Substitutions in a nanobody designed against human TLR5

The target was human Toll-like receptor 5 (TLR5), the innate immune receptor for bacterial flagellin.

Target segment: YKYDAYLCFSSKDFTWVQNALLKHLDTQYSDQNRFNLCFEERDFVPGENRIANIQDAIWNSRKIVCLVSRHFLRDGWCLEAFSYAQGRCLSDLNSALIMVVVGSLSQYQLMKHQSIRGFVQKQQYLRWPEDLQDVGWFLHKLSQQI

The site was a patch of helices and loops, approached by the three complementarity-determining regions (CDRs) of a nanobody.

Starting nanobody: EVQLVESGGGLVQPGGSLRLSCAASGFTFSDYAMGWFRQAPGQEREFVALISWSGGSTDYSDSAKGRFTISRDNAKNTVYLQMNSLKPEDTGVYFCAAVEYIYLSPSEYDYWGQGTQVTVSS

All structures and effects on binding were computed predictions, plausible perhaps, but never measured.

In the starting model, CDR1 lay against target Arg70 and Ser104, and CDR2 against target Gly103, Ser104, Glu130 and Asp131. CDR3 spread from target Asp13, Trp16 and Asn19 to target Arg70, His71 and Leu132. Each round modified the best design so far, called the incumbent. Residues belong to the nanobody unless identified as the target's.

Round 1 combined W53H and S54R in CDR2 with L104F in CDR3. Trp53 had rested on target Gly103, Ser104 and Glu130, Ser54 had hydrogen-bonded to that glutamate, and Leu104 had lain against target Leu132. The combination was predicted to impair binding and was dropped. The nanobody could not be placed reliably, so the cause remained unclear.

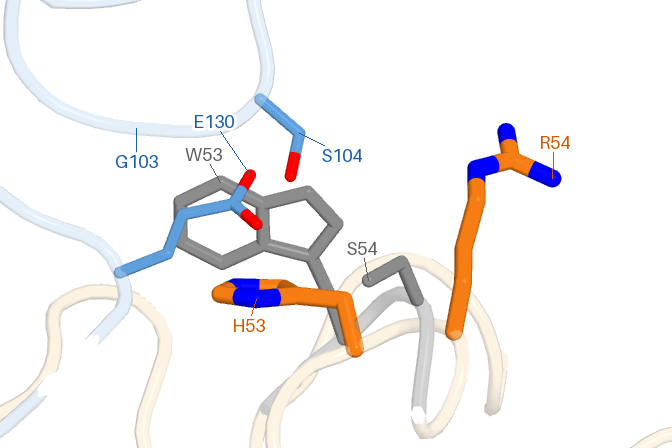
W53H and S54R near target Gly103, Ser104 and Glu130, with old side chains gray, new ones orange and target residues blue. These views use one predicted model apiece and draw its polar contacts as dashes; a bond that most other predictions lack is treated as absent in the text.

Round 2 introduced L104P, S105T and P106S in CDR3, where only the leucine had made steady contact, with target Leu132. Predicted affinity increased, and the variant became the incumbent. Pro104 and Thr105 merely grazed target Leu132 and Asn19, respectively, and Ser106 stayed clear. The contacts did not explain the gain, although moving the proline may have favored a suitable loop shape.

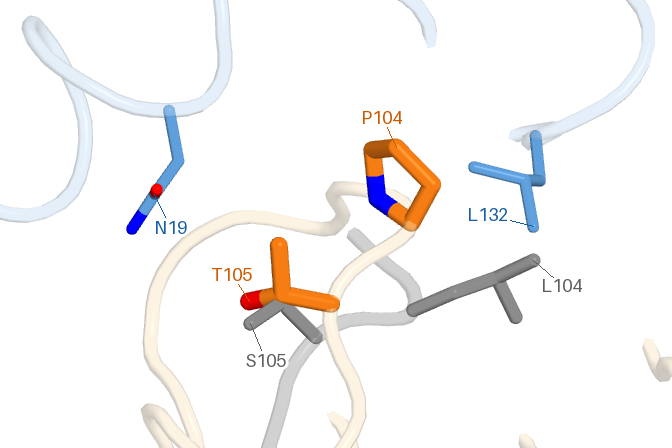
L104P and S105T with target Asn19 and Leu132.

Round 3 tested Y101T, P104W and E108T in CDR3. Tyr101 had hydrogen-bonded to target Asp13 and nestled against target Trp16, Val102 and Gly103, whereas Pro104 and Glu108 had only skimmed the surface. Predicted affinity decreased sharply, and the incumbent stayed. No dependable pose emerged. Losing the well-surrounded ring was a plausible cause, but was not tested alone.

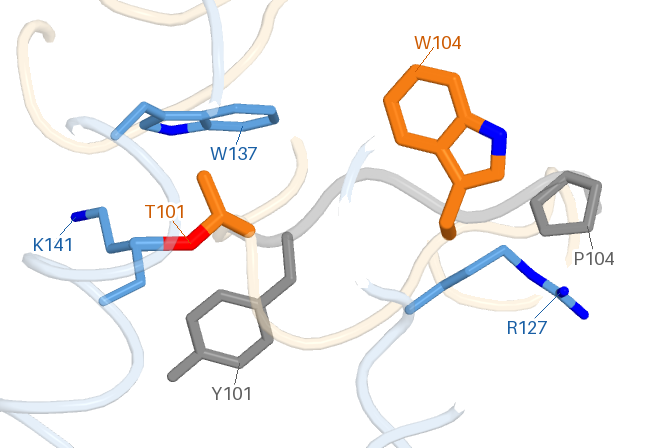
Y101T and P104W, with the old binder laid onto the new pose, near target Arg127, Trp137 and Lys141.

Round 4 brought P104D, T105L, S107G and E108T. Pro104 had brushed target Leu132, Thr105 and Glu108 had brushed target Asn19, and Ser107 had lacked a partner. This set came out ahead in the prediction and was kept. Leu105 now settled against target Leu132, a hydrophobic pairing that may have contributed, while the other new residues made little or no contact.

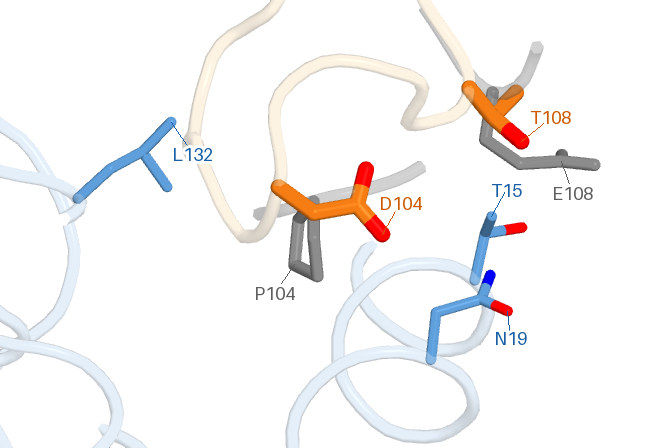
P104D and E108T beside target Thr15, Asn19 and Leu132.

Round 5 paired L105S with Y109F, replacing the leucine on target Leu132 and a CDR3 tyrosine outside the interface. The pair was expected to reduce affinity slightly and was set aside. Ser105 scarcely reached target Leu132 and Phe109 found no partner, so either lost packing or an internal change could have been responsible.

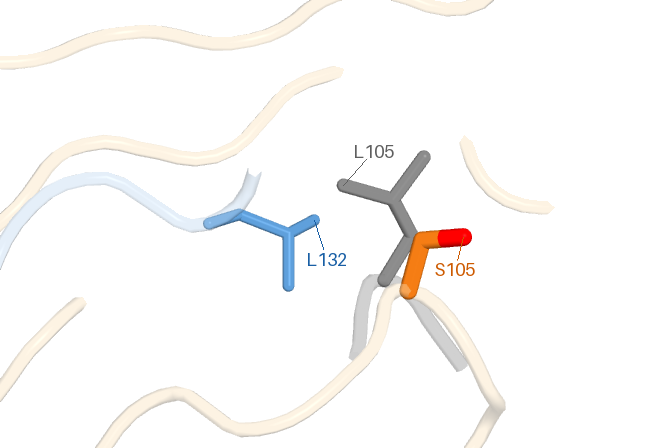
L105S beside target Leu132.

In round 6, L105E alone replaced the same leucine. Predicted affinity was essentially unchanged, and Leu105 was retained. Glu105 made only glancing contact with target Leu132, suggesting that hydrophobic packing from this position was dispensable.

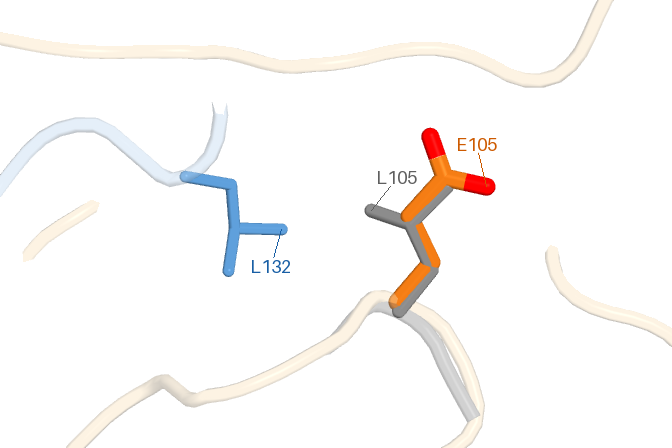
L105E beside target Leu132.

Round 7 made A33Y in CDR1 and G107Q in CDR3, at positions with no steady target contact. The pair was predicted to boost binding slightly and was carried forward. Tyr33 leaned on target Glu130 and hydrogen-bonded to its backbone, reaching a loop that alanine could not. Gln107 remained unengaged, making the tyrosine the likelier contributor.

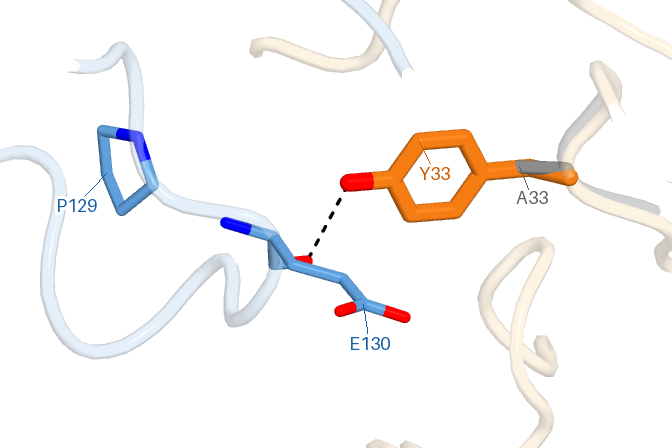
A33Y with target Pro129 and Glu130.

Round 8 combined D31K, D59H, Y103S and D104S. Asp31 in CDR1 had formed a salt bridge with target Arg70, and Asp59 in CDR2 had sat near target Asp131. Tyr103 had covered target Asn19 and Ala20, and Asp104 had grazed target Leu132. The variant came out far behind in the prediction and was discarded. His59 gained a hydrogen bond to target Asp131, but Lys31 put a positive charge beside target Arg70, and Ser103 lacked the tyrosine's hydrogen bond to target Asn19. Repulsion and the missing ring may have outweighed the new bond.

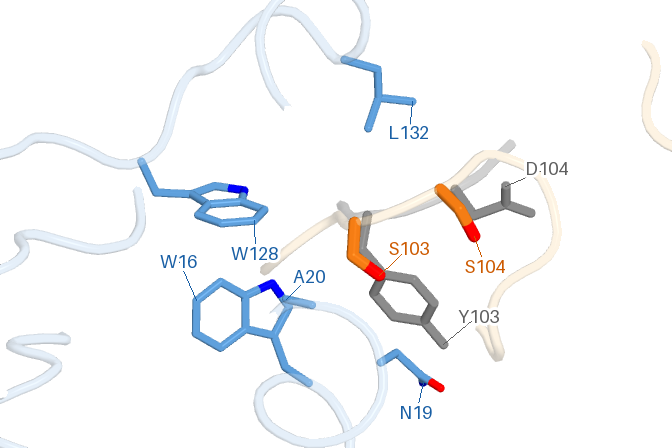
Y103S and D104S among target Trp16, Asn19, Ala20, Trp128 and Leu132.

Round 9 applied Y33A, L105S and Q107E, replacing the tyrosine on target Glu130, the leucine on target Leu132 and the free glutamine. These were predicted to diminish binding and were not kept. Glu107 formed a salt bridge with target Lys23, which apparently did not offset the lost packing at positions 33 and 105.

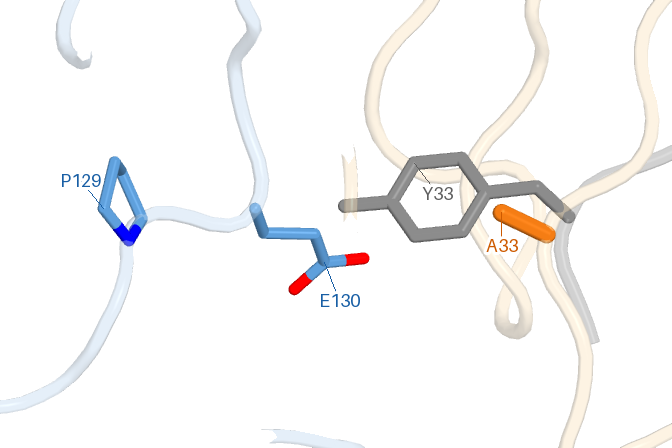
Y33A with target Pro129 and Glu130.

Round 10 repeated Y33A and L105S, now with I102T and Q107G. Ile102 in CDR3 had touched target Leu132 and hydrogen-bonded through its backbone to target Trp128. Predicted affinity increased slightly, giving a new incumbent. Thr102 preserved both interactions, and although Ala33 lost contact, Tyr101 gained packing against target Asp13 and Ser69. The smaller threonine may have let its neighbor settle, but its effect was not isolated.

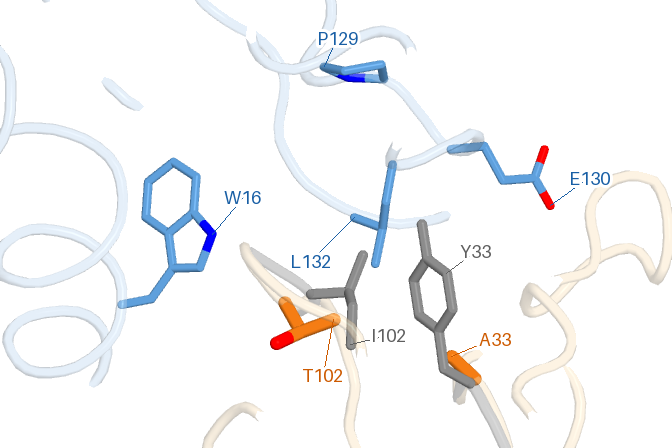
I102T and Y33A near target Trp16, Pro129, Glu130 and Leu132.

Round 11 tested D31W, removing the aspartate that had paired with target Arg70 and hydrogen-bonded to target Ser104. The prediction came out about level, and Asp31 stayed. Trp31 lay against the arginine without either polar interaction. Aromatic rings often associate with arginine, so this packing may have compensated for the salt bridge.

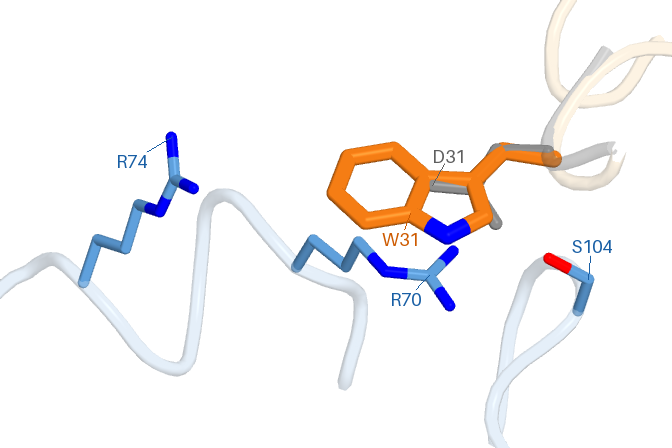
D31W with target Arg70, Arg74 and Ser104.

Round 12 joined W53R to T102I. Trp53 had covered target Gly103, Ser104 and Glu130, and Thr102 had contacted target Trp128 and Leu132. The pair was expected to reduce affinity greatly and was rejected. Ile102 kept the threonine's contacts, and Arg53 made a salt bridge with target Glu130 and a hydrogen bond to the backbone of target Gly103, but Tyr101 lost some packing. The new polar bonds seemed a poor exchange for the broad indole surface.

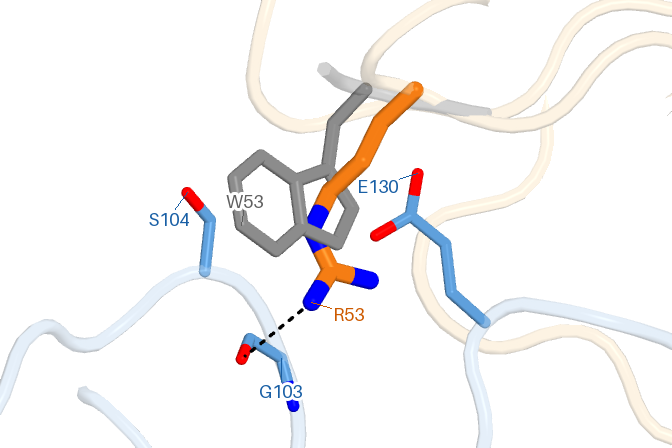
W53R against target Gly103, Ser104 and Glu130.

In round 13, T102I accompanied E100S, which removed a CDR3 glutamate hydrogen-bonded to target His71. Predicted affinity decreased steeply, leaving the incumbent in place. Ser100 had no stable partner, while Ile102 again matched the threonine's contacts. A long acidic side chain probably suited the area around target Arg70 and His71, though the isoleucine could have shared in the loss.

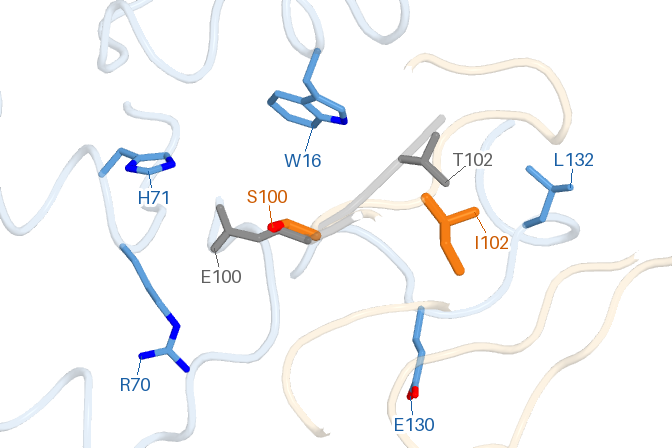
T102I and E100S with target Trp16, Arg70, His71, Glu130 and Leu132.

Round 14 introduced A33Y and T108E. Ala33 had made no steady contact, and Thr108 had lightly touched target Thr15. The pair was predicted to improve binding and was adopted. Tyr33 hydrogen-bonded to the backbone of target Pro129 and Glu130 and pressed against target Glu130 and Leu132. Glu108 had no steady partner, which again pointed to the tyrosine.

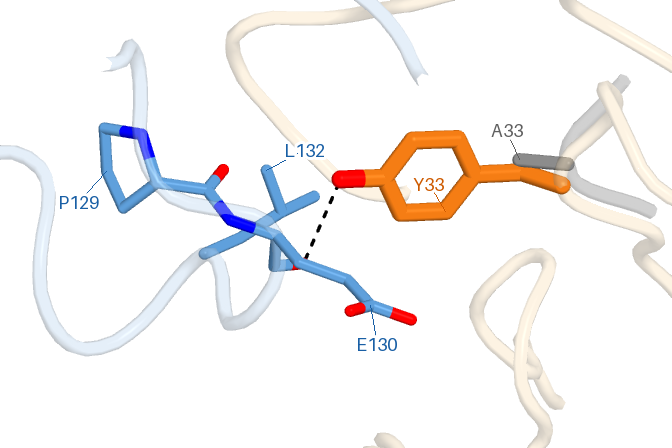
A33Y with target Pro129, Glu130 and Leu132.

Round 15 made the single substitution T102F, at the threonine adjoining target Trp128 and Leu132. It was predicted to impair binding severely and was dropped. Phe102 retained both contacts, but Tyr33 lost its hold on target Pro129 and Leu132, and Tyr101 lost its hydrogen bond to target Asp13. The bulky ring probably displaced its neighbors.

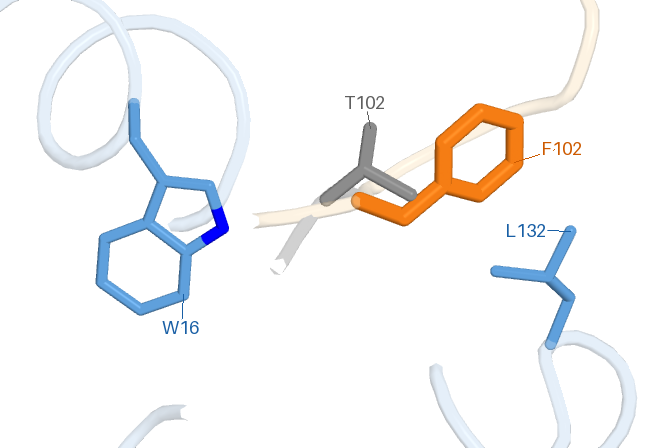
T102F near target Trp16 and Leu132.

Round 16 combined Y33A, T102R and E108T, replacing the tyrosine and threonine that shared target Leu132, along with the unengaged glutamate. The variant came out far behind in the prediction and was not kept. Arg102 maintained the threonine's contacts, but Ala33 made none, Ser57 lost its hydrogen bond to target Asp131, and Glu100 lost its salt bridge with target Arg70. Crowding at position 102 may have compounded removal of the tyrosine.

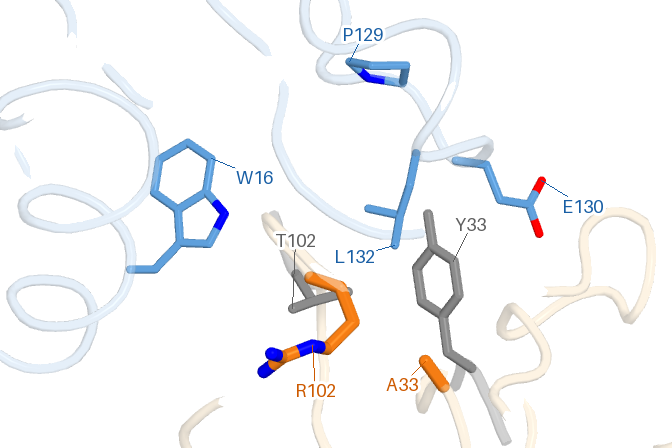
T102R and Y33A among target Trp16, Pro129, Glu130 and Leu132.

Round 17 altered the same three residues through Y33R, T102I and E108T. A large decrease in predicted affinity followed, and the incumbent held. Arg33 reproduced the tyrosine's contacts, Thr108 grazed target Asn19, and Ile102 lacked the backbone hydrogen bond to target Trp128. The contacts hardly explained so large a loss, although a flexible, charged chain may have fitted less well than a rigid ring.

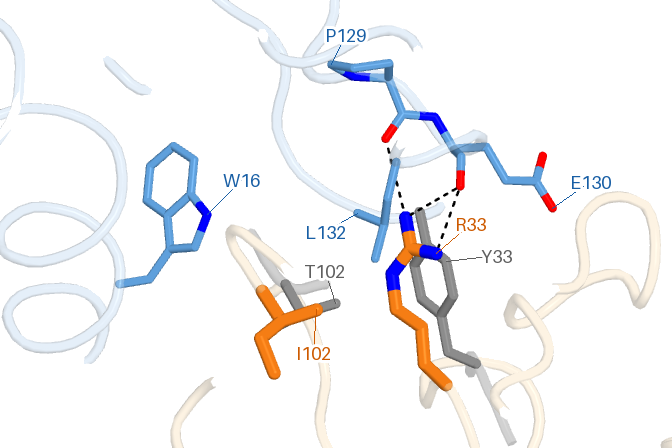
Y33R and T102I near target Trp16, Pro129, Glu130 and Leu132.

Round 18 tested T102I and E108T with Y103F, at the tyrosine resting on target Asn19 and Ala20. The set was predicted to diminish binding slightly and was not adopted. Phe103 additionally reached target His24, Trp128 and Val135, and Thr108 met target Thr15. However, Ile102 and Tyr33 lost hydrogen bonds to target Trp128 and Pro129, respectively, perhaps cancelling the extra packing. The mild result suggested that Arg33 drove much of the previous loss, unless Phe103 compensated here.

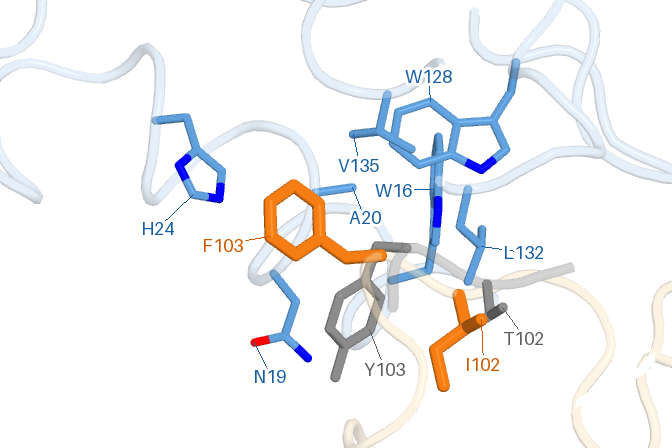
Y103F and T102I among target Asn19, Ala20, His24, Trp128, Leu132 and Val135.

The best design overall came from round 14 and differed from the start by A33Y, I102T, L104D, P106S and S107G. It came out far ahead of the starting nanobody in the prediction, with a confidently modelled interface.

Final nanobody: EVQLVESGGGLVQPGGSLRLSCAASGFTFSDYYMGWFRQAPGQEREFVALISWSGGSTDYSDSAKGRFTISRDNAKNTVYLQMNSLKPEDTGVYFCAAVEYTYDSSGEYDYWGQGTQVTVSS

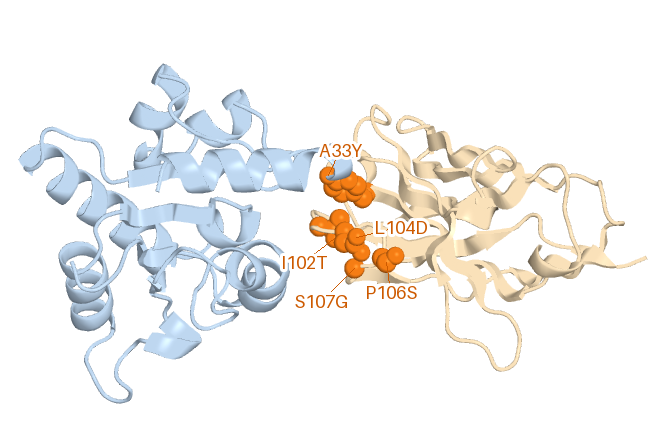
The whole final complex, with the target pale blue, the binder pale orange and side chains that differ from the start as orange spheres.

The predictions favored an interface built on aromatic residues: Tyr33 against the backbone of target Pro129 and Glu130, Trp53 across target Gly103 and Ser104, and Tyr101 beside target Asp13 and Trp16, with a ring at position 103 over target Asn19 and Ala20. Position 102 did best with a compact threonine whose backbone bonded to target Trp128. Acidic Asp31 and Glu100 suited target Arg70, although tryptophan was tolerated at 31, and Ser52, Ser54 and Ser57 supplied hydrogen bonds to target Glu130 and Asp131. Positions 104 to 108 made little contact in the final model and may have mattered through loop shape.

The predictions disfavored bulky residues at 102, short side chains at 100 and 101, and positive charges at 31, 33 and 53, although most of these were tested only in combination. New salt bridges did not rescue the variants that had given up a well-placed aromatic ring.